The target is the Sigma-70-like protein from Thermomonosporaceae.

Target sequence: MGEDMRTWLPAPSPEMVRAARAYLTPRYATGADQVLWDLIEHPLPDLDAIDAVLAASDRAQRGPGDQPQPMEVAAALVVLEAARLDMDQTEARLLDAAQASAMGWEQIAAILGLTVEEAKERHQQLKPRLDEPVAHVLPPRPHGQTHRPRAVTRTGDR

Starting binder sequence: SAEAEKRFIRAAYYIRAYIWSGANDEEIEIVDKAFDKIMAMDPEDALEYIEKKHDAARKADPDSAIYRFYRLMKNVYEIYLKEEAEEQ

Computed backbone of the complex, before any changes:
């Protein structure tokens, strides 16, 4: 019954997210990762930090490695909620852009794997997330690209 | 080792994405060409190439995205080679 938009908990505060990033980065960034992120004064990207914690847990289950500390898992969950907010905001903006590009709800729903009614409801549920404060991160995400007037990337639209 | 190389490859792709966000179209084309060349080179040759291009880019325009690209790649490659040597 957590489908009511008013019962979704907001993402952790920007301060909490930044603290979680600062906690995980020195613990999981090594070698070239450590050098890169230190040089550009940016924590490990959220998904990389999460992946590192999960990889450590997987190694501990398969062999003699230590389990991640509870605080490391807690920090990864905080970062995950920040990443979820970013994805929700991105989806809300893409749905607005789809409408501005005159895409019909039948097409949108088909792409999302939803009924038209479900797609419209999802859009309305996501729009308030655009108002939630974001923990600002100042180089762009490595696998996400800034928008460009034309798509001139080697890995597709960024 | 495979782990050090994996970290280096990931860092290199992040550098390219980082530079893309702040570079103009001409700079992007130069950086992409350089990136592809560096990633295909043997390690002994790659660092020397990066150092040469780093110095040239600094002289041409130390505020350029091209210089920032080579500066970041140089630092990351140096650590990669250091890790490889320590792992024997």
């Amino acid at each position: 019954m957590g489908e009511d938009m008013r019962t979704w908990l907001p993402a952790p505060s920007p301060e909490m997210v930044r603290a979680a990033r600062a906690y995980l980065t020195p613990r999981y960034a090594t070698g070239a990762d450590q050098v890169l992120w230190d040089l550009i004064e940016h924590p490990l990207p959220d998904l990389d930090a999460i992946d590192a914690v999960l990889a450590a847990s997987d190694r501990a289950q398969r062999g003699p490695g230590d389990q991640p500390q509870p605080m490391e898992v807690a920090a990864a969950l905080v970062v995950l909620e920040a990443a979820r907010l970013d994805m929700d905001q991105t989806e809300a903006r893409l749905l607005d852009a789809a409408q501005a590009s005159a895409m019909g709800w039948e097409q949108i729903a088909a792409i999302l794997g939803l009924t038209v009614e479900e797609a419209k409801e999802r859009h309305q549920q996501l729009k308030p997330r655009l108002d939630e404060p974001v923990a600002h991160v100042l180089p762009p995400r490595p696998h996400g690209q800034t928008h460009r007037p034309r798509a001139v990337t080697r890995t597709g639209d960024r | 080792s495979a782990e050090a190389e994996k970290r280096f490859i990931r860092a290199a792709y992040y550098i390219r994405a980082y530079i893309w966000s702040g570079a103009n179209d001409e700079e992007i084309e130069i950086v992409d060409k350089a990136f592809d060349k560096i990633m295909a080179m043997d390690p002994e040759d790659a660092l020397e190439y990066i150092e040469k291009k780093h110095d040239a880019a600094r002289k041409a325009d130390p505020d350029s995205a091209i210089y920032r690209f080579y500066r970041l790649m140089k630092n990351v490659y140096e650590i990669y080679l250091k890790e490889e040597a320590e792992e024997q």

All structures and changes in binding described here are computed predictions, and none has been checked by measurement.

What happens when the binder takes two substitutions, I to Y at position 15 and D to E at position 36?

Result: Predicted binding is weaker, so the starting design remains the parent sequence. Binder I15, in helix 1, rests against target L36, while binder D36 has no lasting contact. The variant cannot be placed reliably on the target. Tyrosine may crowd a hydrophobic contact, but the trial does not separate the two substitutions.

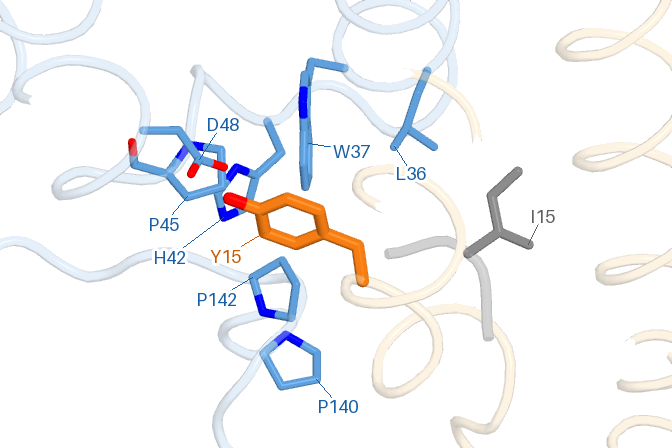
I to Y at position 15, overlaid on the parent's pose near target L36, W37 and P45, with the old side chain gray, the new one orange and target residues blue. Only one of the repeated predictions is pictured each time, with dashes for its possible hydrogen bonds; the text follows the consensus of the predictions, so the two can differ.

How does the binder respond to W to D at position 20 together with E to S at position 83?

Result: The pair is predicted to weaken binding and is dropped. Binder W20 makes a backbone hydrogen bond to target R148, and binder E83, in helix 4, grazes target T30, G31 and A32. No dependable bound arrangement emerges for the variant, and either substitution could be responsible.

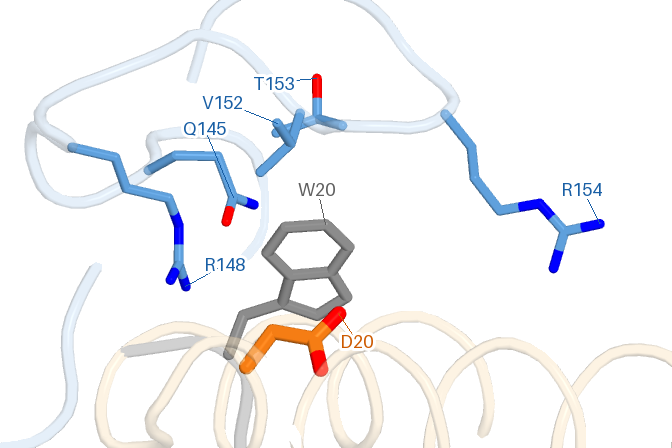
W to D at position 20, overlaid on the parent's pose near target Q145, R148 and V152.

What does R to F at position 71 do?

Result: Predicted binding is much stronger, and this variant becomes the parent sequence. The arginine in binder helix 4 has no stable partner on the target, whereas the phenylalanine lies against target L39 as the binder shifts. The ring probably extends the hydrophobic cover that binder L72 begins over this leucine, a job poorly suited to a charged side chain.

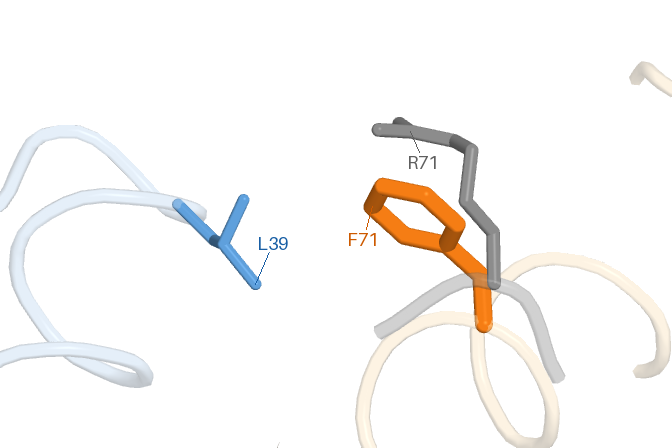
R to F at position 71, with target L39.

What follows from R to Q at position 68?

Result: There is a predicted loss, and R68 stays. The binder's arginine lightly brushes target L39 and I40, while the glutamine meets target P149 in a shifted pose. The longer side chain may better suit the edge of the hydrophobic patch, though such light contacts are thin evidence.

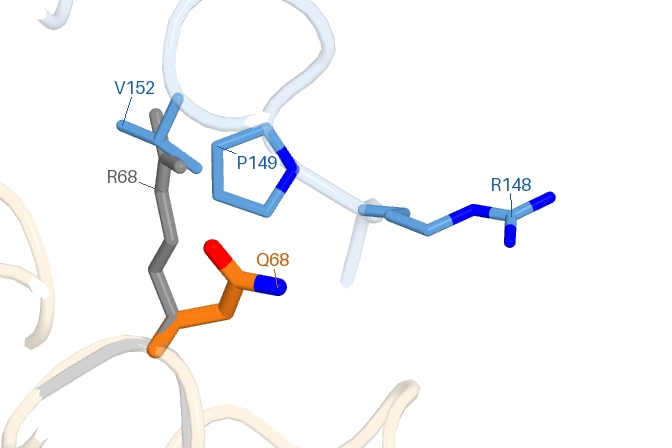
R to Q at position 68, shown in the variant's pose with target R148, P149 and V152.

How does W to F at position 20 compare with the parent sequence?

Result: Predicted binding is about the same, and W20 is retained. In this parent the tryptophan no longer holds a steady contact with the target, and neither does the phenylalanine, which may be why ring size matters little.

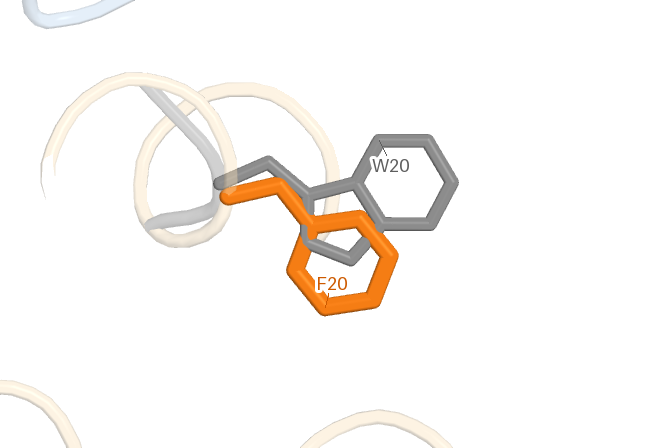
W to F at binder position 20, shown in the variant's pose.

What is the effect of S to D at position 21 combined with G to M at position 22?

Result: The combination is predicted to strengthen binding, and both substitutions join the parent sequence. Binder S21 has no regular partner, and binder G22 only skims target Q145 and T146. With the binder repositioned, D21 forms a salt bridge with target R141, and M22 lies against target P142. Charge pairing and nonpolar contact are both plausible contributors, but this trial alone cannot divide the credit.

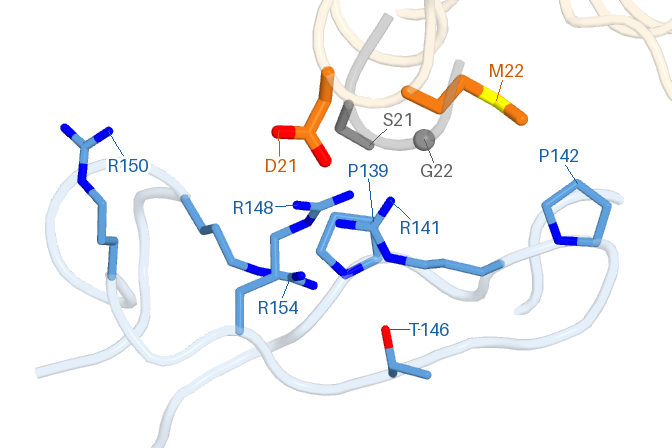
S to D at position 21 and G to M at position 22, with target residues including R141, P142 and T146.

What if position 21 goes back from D to S?

Result: The prediction is essentially unchanged, and the parent keeps D21. The pose shifts, and the salt bridge to target R141 gives way to a backbone hydrogen bond with the same residue. The negative charge therefore seems dispensable, pointing to position 22 as the likelier source of the preceding gain.

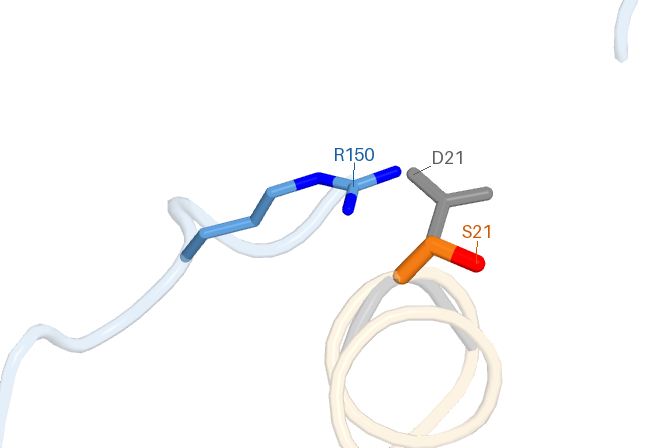
D to S at position 21, shown in the variant's pose with target R150.

How does the design fare with F to L at position 8?

Result: This brings a predicted gain, and L8 is carried forward. Both side chains make only glancing contact with target A32, but the binder shifts and its V76 now also sits against A32. The smaller residue may help indirectly, by letting helix 4 settle against the target.

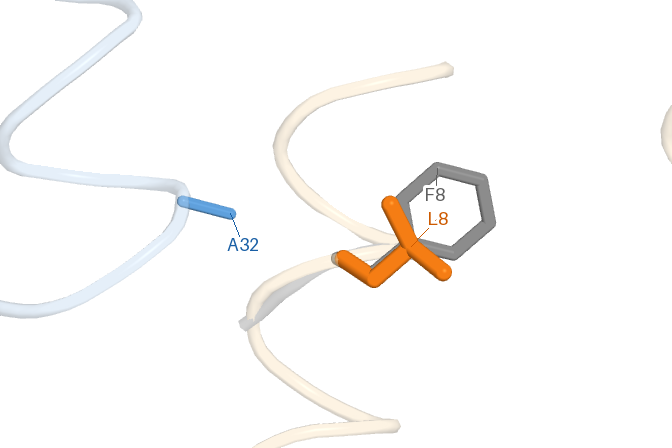
F to L at position 8, shown in the variant's pose with target A32.

What comes of Y to F at position 14?

Result: Predicted binding is much weaker, so Y14 stays. The binder's tyrosine nestles among target L36, W37, P45 and D48 and forms a hydrogen bond to D48. Phenylalanine lacks only the hydroxyl, yet the variant has no reliable placement. This suggests that the hydrogen bond is important in anchoring the ring.

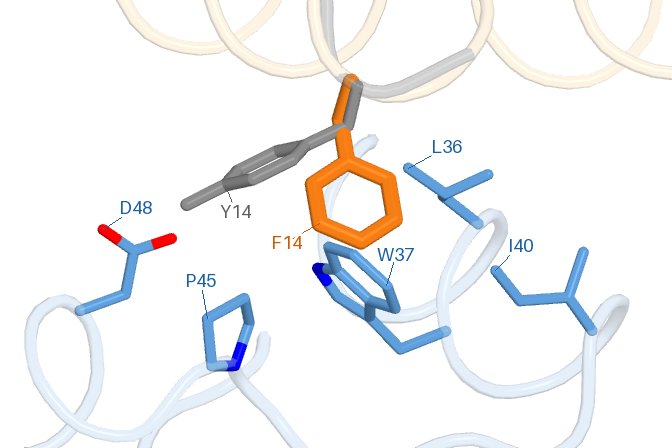
Y to F at position 14, overlaid on the parent's pose near target L36, W37, P45 and D48.

What does M to H at position 22 do?

Result: Predicted binding holds about level, and M22 remains. The pose shifts, but neither the methionine in the current parent nor the histidine keeps a steady target contact. The earlier gain may owe more to replacing glycine, which tends to destabilize helices, than to any particular contact.

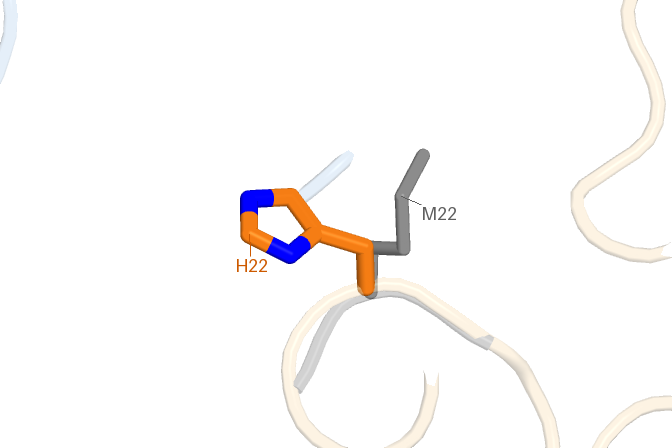
M to H at binder position 22, shown in the variant's pose.

What happens with R to L at position 7 alongside V to S at position 76?

Result: The predicted loss is large, and neither is kept. Binder R7 lies against target T30 and D33 and hydrogen-bonds to the T30 backbone, while binder V76 touches target A32 and L36. The variant's position on the target is uncertain. A leucine side chain cannot make that hydrogen bond, and serine offers less nonpolar surface, so either or both could explain the loss.

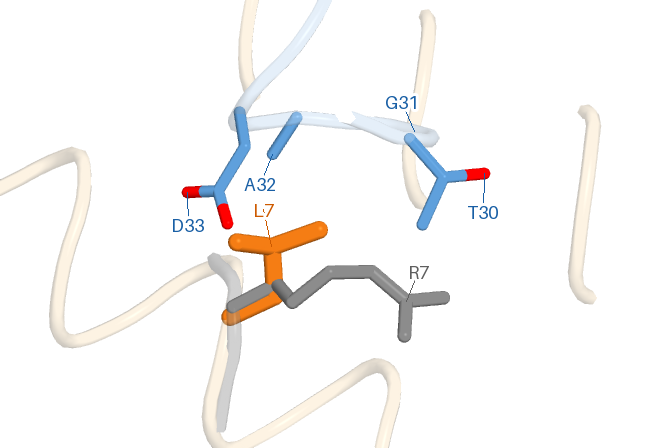
R to L at position 7, overlaid on the parent's pose near target T30, G31, A32 and D33.

How do R to K at position 58 and N to K at position 75 affect the design?

Result: Predicted binding changes little, and the parent sequence stands. Binder position 58, in helix 3, has no consistent target contact with either residue. At position 75, lysine touches target L39 as asparagine does, despite a shift in pose, perhaps through the nonpolar part of its side chain.

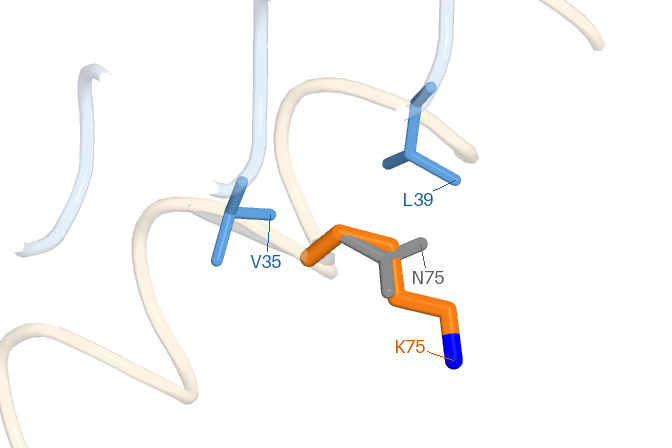
N to K at position 75, shown in the variant's pose with target V35 and L39.

What is the effect of Y to V at position 18?

Result: It is predicted to weaken binding greatly and is set aside. Binder Y18 leans on target I40, and with valine no trustworthy bound arrangement is found. The short, branched side chain probably cannot match the ring's reach, and it is also less favorable in a helix.

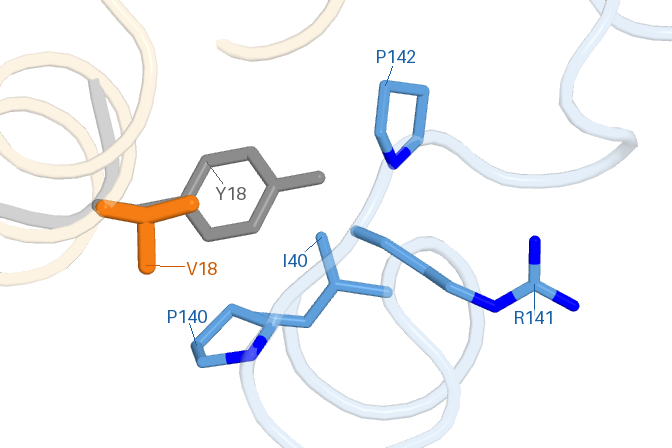
Y to V at position 18, overlaid on the parent's pose near target I40, P140, R141 and P142.

How does the binder respond to Y to K at position 14?

Result: A large predicted loss leaves Y14 in place. Lysine touches target W37 and forms a salt bridge with target D48, but loses the tyrosine's contacts with target L36 and P45. The shifted binder also gains a salt bridge from its D21 to target R141. These charge pairs apparently cannot replace the ring, so position 14 seems to need both aromatic bulk and a hydrogen-bond donor.

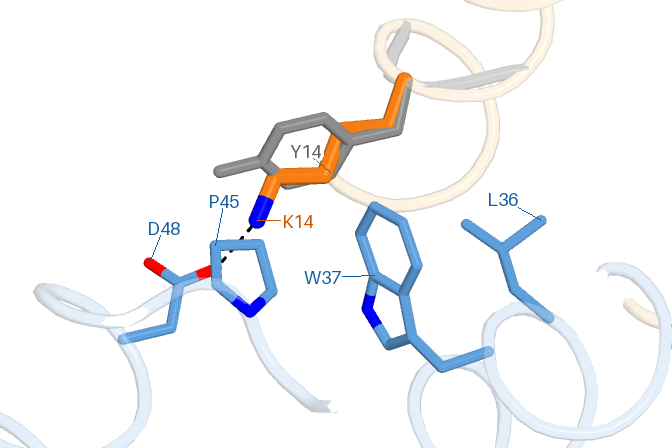
Y to K at position 14, shown in the variant's pose with target L36, W37, P45 and D48.

What comes of Y to F at position 18?

Result: Predicted binding is similar, and the parent keeps Y18. Although the pose shifts, phenylalanine preserves the contact with target I40. Here, unlike at position 14, the ring appears sufficient without its hydroxyl.

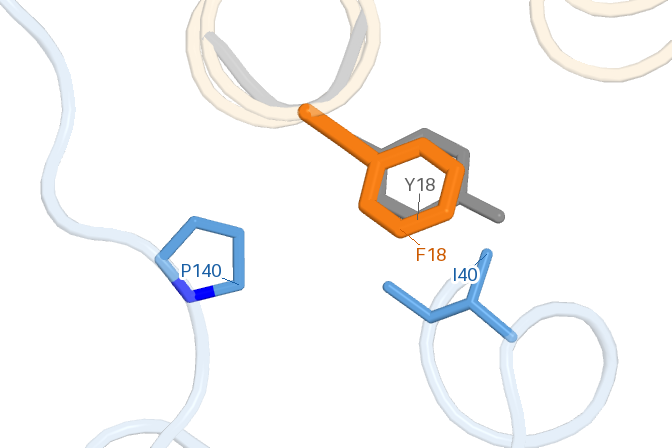
Y to F at position 18, shown in the variant's pose with target I40 and P140.

What follows from E to L at position 83?

Result: Predicted binding is far weaker, and E83 is retained. The binder's glutamate only grazes target G31, yet the leucine variant cannot be positioned with confidence. The contacts do not explain so large an effect, though the earlier pair that removed E83 also shows a predicted loss.

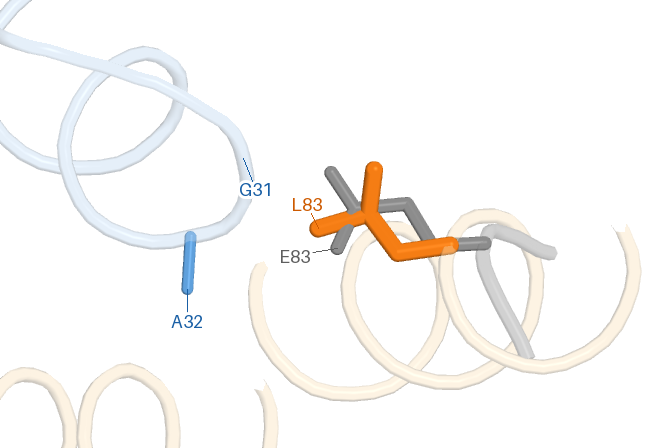
E to L at position 83, overlaid on the parent's pose near target G31 and A32.

What happens when Y to K at position 18 accompanies D to N at position 63?

Result: Together they are predicted to weaken binding sharply, and neither is adopted. The binder takes a different pose, with K18 hydrogen-bonded to the backbone of target E41 and its contact with target I40 gone. Binder position 63, in a loop, has no steady contact before or after. Losing the ring is the likelier cause, given the valine result, but this trial does not isolate it.

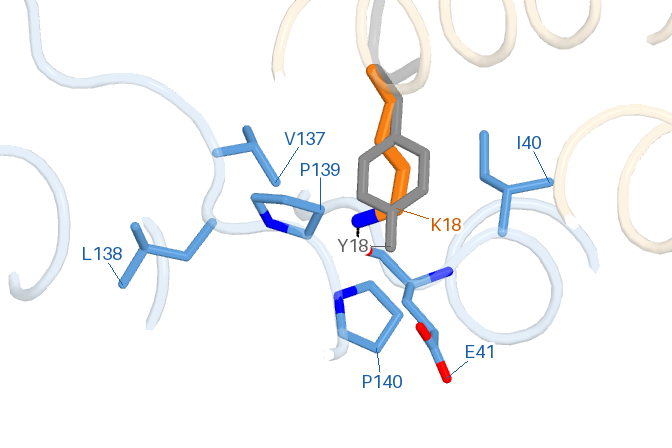
Y to K at position 18, shown in the variant's pose with target residues including I40 and E41.

The best design overall carries F to L at position 8, S to D at position 21, G to M at position 22 and R to F at position 71. Its predicted binding is much stronger than that of the starting design, and its interface is modelled with confidence.

Final binder sequence: SAEAEKRLIRAAYYIRAYIWDMANDEEIEIVDKAFDKIMAMDPEDALEYIEKKHDAARKADPDSAIYRFYFLMKNVYEIYLKEEAEEQ

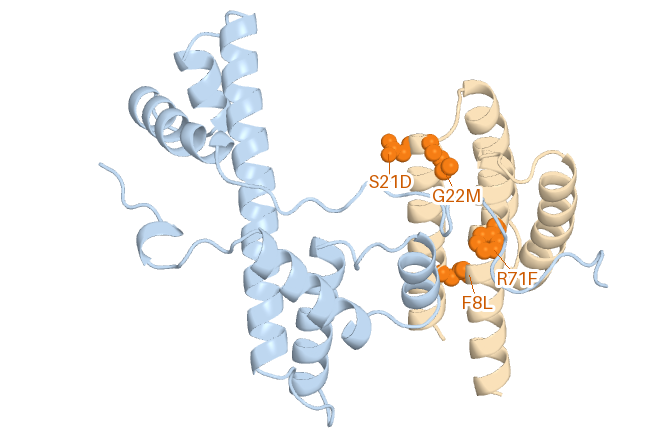
The whole final complex, with the target pale blue, the binder pale orange and the side chains that differ from the start as orange spheres.

For this target, the predictions favor a binder whose helices 1 and 4 cover the nonpolar helical surface formed by target A32, V35, L36, L39 and I40. Binder A11, I15, L72, V76 and I79 supply aliphatic contacts, and phenylalanine at position 71 adds cover over target L39, alongside binder N75. Position 14 calls for tyrosine, with its ring against target L36, W37 and P45 and its hydroxyl bonded to target D48. Position 18 calls for an aromatic ring, Y or F, against target I40, and position 8 does better with leucine than phenylalanine. At the polar edge, binder R7 hydrogen-bonds to the backbone of target T30, and binder R10 pairs with target D33.

The predictions tolerate W or F at binder position 20, D or S at 21, and M or H at 22, where glycine seems less suitable. They argue against removing the ring or hydroxyl at 14, giving up the ring at 18, and placing glutamine at 68 or leucine at 83. Substitutions at binder R7, I15 and V76 also warrant caution, although those predicted losses come only from paired changes.